User: The target is an Hsp20/alpha crystallin family protein from Nitrospiraceae.

Target sequence: MLMRMPAVDVYEEKDNVVIKAEIPGLSKEDISVQVTDSTLTIKGEKKREEEVKEDDYYRCERSFGSFPRAVNLPCDVKADQVKASFKNGVLEVRMPKTEEAKKKAITVKID

Starting minibinder: GEREKYDGAPAYDEFLERYLGRIRTLDEGLRRLDAFQDREMPRASERNREFYRQQLRANFRLYHQ

This is the structural model for those sequences.
């Protein structure tokens, strides 16, 4: 069952790409973040807490906030230096740009 | 330093939520997105419009493997 996608904002700084994703109802242990080919993929899945009073209750899993979300990044990033934090339901991922990406300045035409 | 943000994220998030599971081809999705942007964000820069086209491509691939 598909759940609501996390809301995502993308910010571009001089040296970083930063994303902020709102993922209410999940904890950081429910979330995974992957960066591949200049695409950030966010996956979240909340396990059912009915884990019940009875230890042998058959697993009854419900996806809550389990939408994967892809974010195409506006430039290449150093995937091995990505830093992520999760506070107050907001996932923030800070991704340093590659040296090549930092050097691609827009040339301004003068007419 | 200065931080830049792409305009329209909430509306685009709603667009994805509503249509990603309904479109059958990427071309259909891009046509719907262009029409949506023309209607809801007529003053958006081409850079901003292309940004969201790239987001649609990435999510279409993710959801329609």
């Amino acid at each position: 069952m598909l759940m609501r996608m996390p809301a995502v904002d993308v910010y571009e700084e001089k040296d970083n790409v930063v994303i902020k994703a709102e993922i209410p109802g999940l904890s950081k242990e429910d979330i995974s973040v992957q960066v591949t080919d200049s695409t950030l993929t966010i996956k979240g899945e909340k396990k059912r807490e009915e884990e019940v009073k009875e230890d042998d209750y058959y697993r009854c899993e419900r996806s809550f906030g389990s939408f994967p979300r892809a974010v195409n990044l506006p430039c290449d990033v150093k995937a091995d230096q990505v830093k992520a934090s999760f506070k107050n339901g907001v996932l923030e991922v800070r991704m340093p740009k590659t040296e090549e990406a930092k050097k691609k300045a827009i040339t301004v035409k003068i007419d | 330093g200065e931080r830049e943000k792409y305009d329209g994220a909430p509306a685009y998030d709603e667009f994805l939520e509503r249509y990603l599971g309904r479109i059958r081809t990427l071309d259909e999705g891009l046509r719907r997105l262009d029409a949506f942007q023309d209607r809801e964000m007529p003053r958006a820069s081409e850079r901003n419009r292309e940004f969201y086209r790239q987001q649609l491509r990435a999510n279409f691939r993710l959801y329609h493997q």

Advisor: All structures and binding outcomes here are computed predictions, not measurements.

User: How does E4->I + K5->F affect the predicted favourability of binding?

Advisor: It goes up. In the binder's opening loop, I4 keeps the backbone hydrogen bond to target E12 and adds packing. F5 still lies against target Y11 but gives up lysine's salt bridge to target D9. Removing an acid near E12 or pairing aromatic rings may help. This becomes the incumbent, the design to beat.

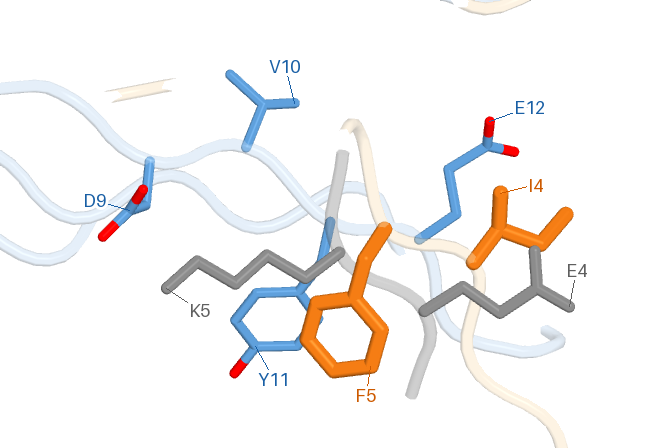
E4->I + K5->F by target Y11 and E12, with old side chains gray, new ones orange and target residues blue. Dashes in these pictures mark polar contacts in a single prediction; the text goes by what most predictions agree on, which may be fewer bonds.

User: Would D13->F + A58->H make a stronger or weaker binder?

Advisor: Far weaker, with no reliable pose predicted. D13, on helix 1, bonds to the target's V8 backbone and R69, which phenylalanine's side chain cannot do. Histidine may also crowd helix 3 near target A70. The incumbent stays.

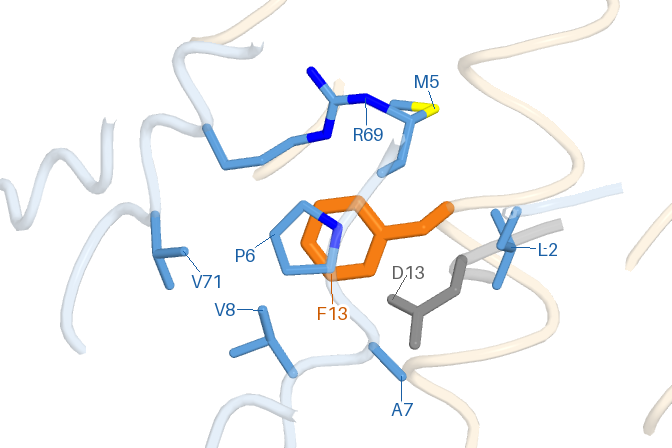
D13->F near target A7, V8 and R69.

User: Is predicted binding better after L16->S + Q54->T, or not?

Advisor: It's much worse, and the placement becomes uncertain. L16 rests on target M5, and Q54 on target N72. Both replacements are shorter and may fall out of reach.

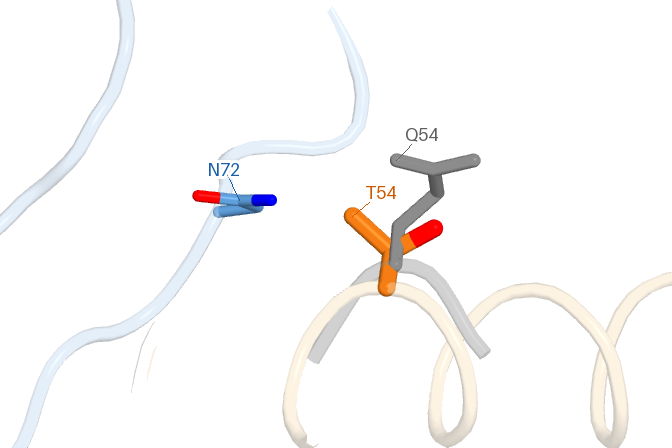
Q54->T beside target N72.

User: Briefly, how does Y12->F + D13->N change binding?

Advisor: It boosts predicted binding, giving a new incumbent. N13 keeps the hydrogen bond to target V8's backbone and replaces the salt bridge to target R69 with a hydrogen bond. F12 only grazes R69. A neutral amide may suit a site beside the target's backbone, though neither mutation is isolated.

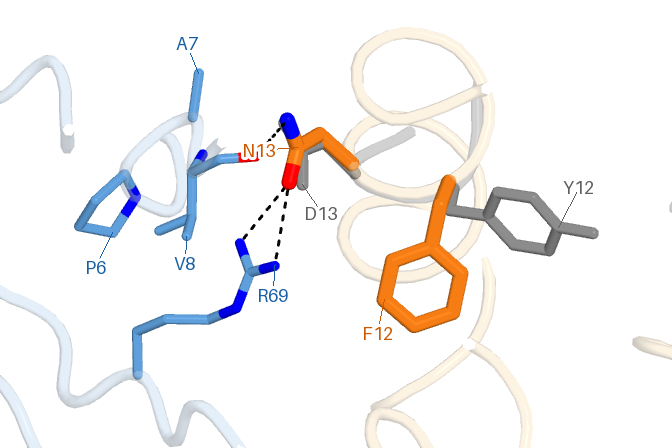
Y12->F + D13->N near target V8 and R69.

User: What does E2->I + R3->L do to the computed favourability?

Advisor: It drops sharply. R3 loses its packing on target Y11 and salt bridge to target E13, while I2 finds no steady partner. The binder shifts, and F5 leaves Y11 too, suggesting that this loop helps position it.

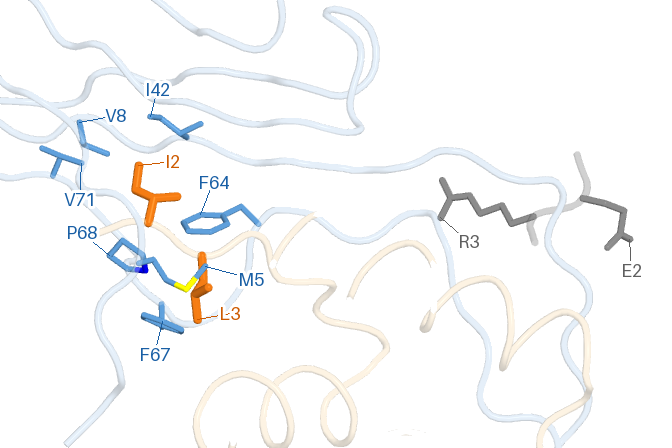
E2->I + R3->L near target F64, with the old binder overlaid on the new pose.

User: Stronger or weaker with I4->E + A9->D?

Advisor: Much weaker, as modelled. Each new acid sits near a target acid: position 4 by E12, position 9 by D9. Repulsion plausibly outweighs position 9's new salt bridge to target R69. Binder N13 also loses its bond to target V8.

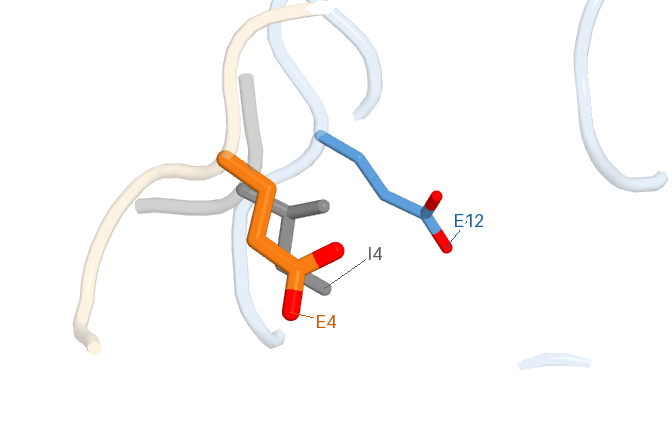
I4->E beside target E12.

User: Does F12->Y + R24->K improve binding?

Advisor: No, it's predicted to be worse. Either ring at 12 only brushes target R69, and position 24 has no steady target contact, so the contacts don't explain the decline.

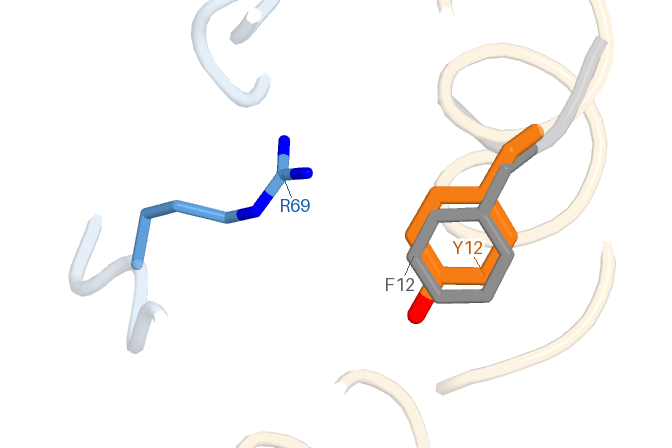
F12->Y beside target R69.

User: What does I4->E + Q55->N do?

Advisor: It severely erodes predicted binding. E4 again brings negative charge near target E12. N55 keeps the hydrogen bond to target N72's backbone, but its shorter reach may displace helix 3, as binder L62 loses target A70. Binder N13's bond to target V8 also goes.

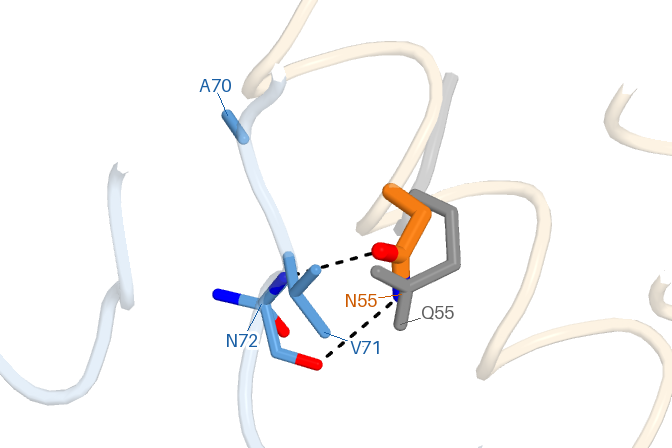
Q55->N near target V71 and N72.

User: How is binding favourability affected by D27->E + Q55->D?

Advisor: It falls steeply in the prediction, leaving no dependable pose. D27, on helix 2, has no steady target contact. Q55 is the likelier cause: aspartate is shorter and cannot donate a side-chain hydrogen bond to target N72's backbone.

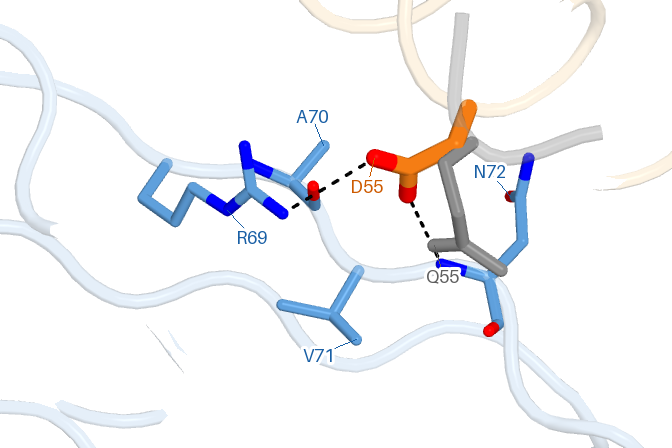
Q55->D near target N72.

User: Would you call L16->M + Q54->I stronger or weaker?

Advisor: Far weaker, by prediction. M16 keeps target M5 but loses leucine's contact with target R69. I54 still touches target N72, while binder R47's salt bridge to target E12 disappears. These modest changes don't fully explain so large a drop.

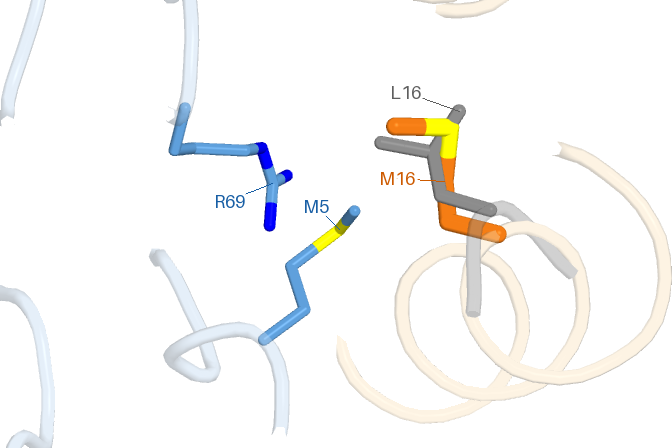
L16->M by target M5 and R69.

User: Is binding better after A9->N + Q55->H?

Advisor: No, the prediction is far worse, with no trustworthy pose. Asparagine may be too large where A9 meets target D9, and histidine's rigid ring may miss the target N72 backbone that glutamine reaches.

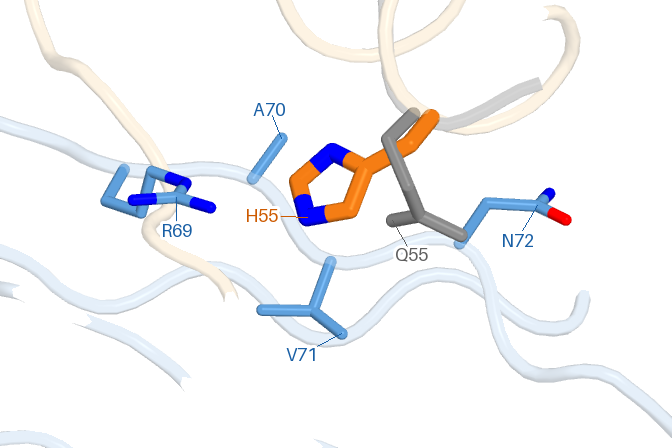
Q55->H near target N72, overlaid on the earlier design's pose.

User: How does R47->Y + L62->W change binding?

Advisor: It greatly erodes predicted binding, and no clear pose emerges. Tyrosine cannot make R47's salt bridge to target E12. L62, on helix 3, nestles among target T41, P68, R69 and A70, where tryptophan is probably too bulky.

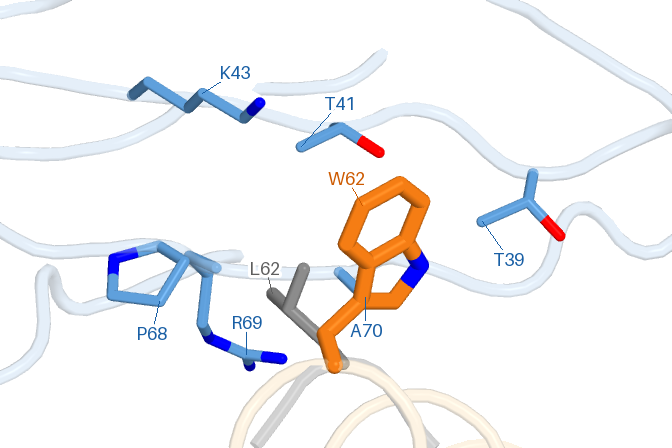
L62->W among target T41, P68, R69 and A70.

User: And the predicted favourability with R3->K + I4->T?

Advisor: It is about the same, so the incumbent stays. K3 keeps target Y11 without the salt bridge to target E13, and T4 keeps the backbone bond to target E12 without the packing. Both lost contacts appear dispensable.

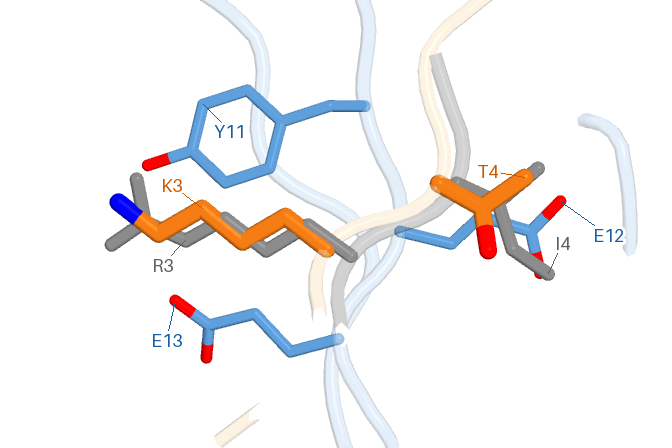
R3->K + I4->T by target Y11, E12 and E13.

User: Would R3->E + F51->M be stronger or weaker?

Advisor: Much weaker, the prediction says. E3 gains a backbone bond to target E12 but leaves Y11 and E13, an acidic stretch likely to disfavour glutamate. M51 loses the packing that phenylalanine's ring makes on target V10, and binder N13's bond to target V8 breaks.

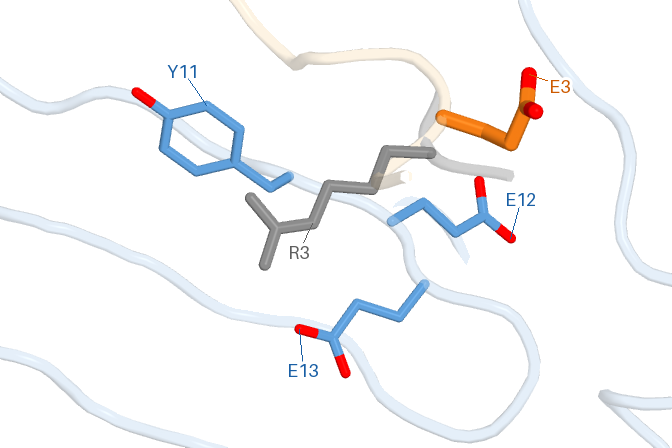
R3->E near target Y11, E12 and E13.

User: Is binding better after I4->V + L20->I, or not?

Advisor: Better, as computed, and this becomes the incumbent. V4 retains the backbone bond to target E12, and I20, like leucine, just grazes target M5. Binder E17 gains packing and a hydrogen bond with M5, while binder R47 loses its salt bridge. The benefit may therefore be indirect, through how helix 1 sits.

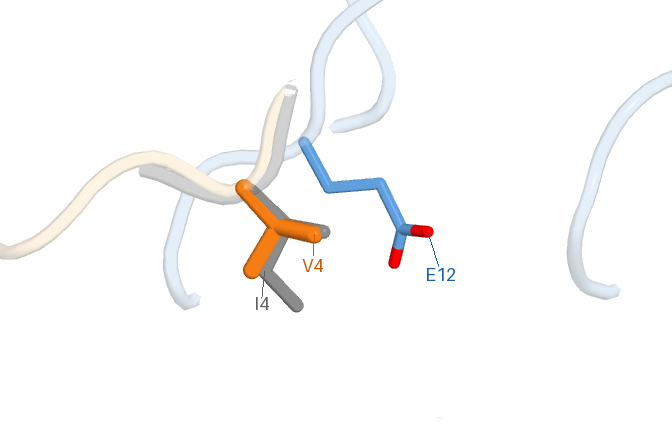
I4->V beside target E12.

User: Briefly, what does A9->S + L62->Y do?

Advisor: It badly erodes predicted binding, leaving the pose unresolved. Serine adds a hydroxyl where A9 touches target D9. Tyrosine, like tryptophan, may overfill leucine's site by target P68 and A70.

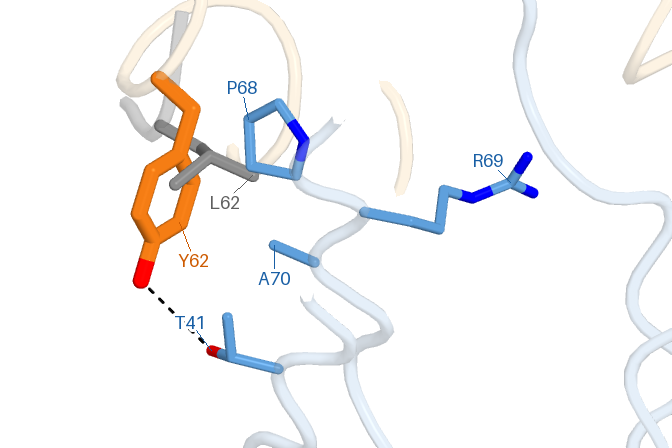
L62->Y among target T41, P68, R69 and A70.

User: How does A58->P + L62->F affect favourability?

Advisor: The computed favourability plunges, with no convincing pose. A58 lies close to target T39, A70 and N72, and proline there could distort helix 3. Phenylalanine again puts a ring in leucine's place, though every aromatic at 62 comes with another mutation.

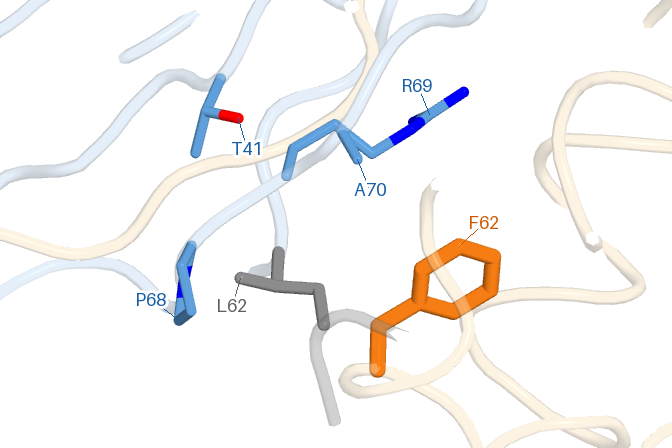
L62->F near target P68 and A70, overlaid on the earlier design's pose.

User: Stronger or weaker after E17->L + A58->F?

Advisor: Far weaker in the prediction, without a credible pose. Leucine cannot make E17's salt bridge to target R4 or its hydrogen bond to target M5's backbone. Phenylalanine may not fit alanine's space near target A70.

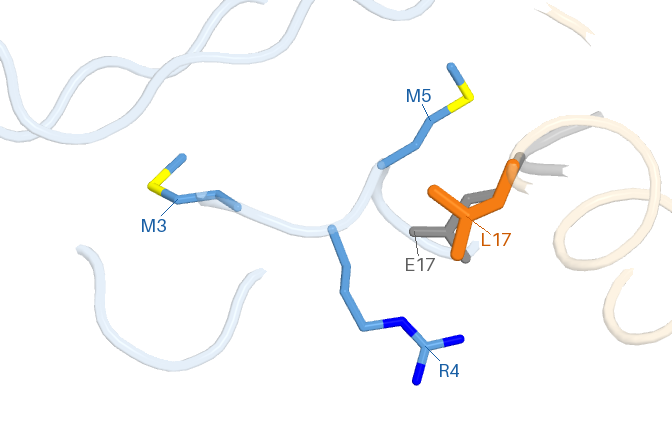
E17->L near target R4 and M5.

User: Which design is best overall?

Advisor: The incumbent carrying E4->V + K5->F + Y12->F + D13->N + L20->I. It is predicted to bind far better than the start, with a confidently modelled interface.

Its sequence: GERVFYDGAPAFNEFLERYIGRIRTLDEGLRRLDAFQDREMPRASERNREFYRQQLRANFRLYHQ

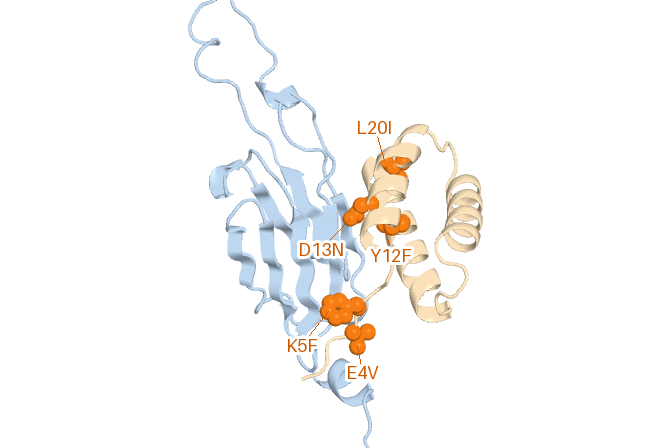
The final complex, with the target pale blue, the binder pale orange and side chains changed from the start as orange spheres.

User: What does this target want from a binder?

Advisor: The predictions favour backbone hydrogen bonds supported by closely fitted side chains, though paired mutations leave individual roles inferred.

In the opening loop, they favour arginine or lysine at 3 and phenylalanine at 5 against target Y11, with an uncharged, branched residue at 4 pairing with target E12's backbone. On helix 1, they favour a small A9, an amide at 13 for target V8 and R69, L16 on target M5, and an acid at 17 for target R4.

On helix 3, they favour F51 on target V10, glutamines at 54 and 55 by target N72, a small A58, and leucine at 62. N59 and Y63, never varied, bond to the backbones of target A70 and P68.

They disfavour acids at 3, 4 and 9, which face the target's own acids, shorter side chains at 55, bulk or proline at 58, and aromatic rings at 13 and 62.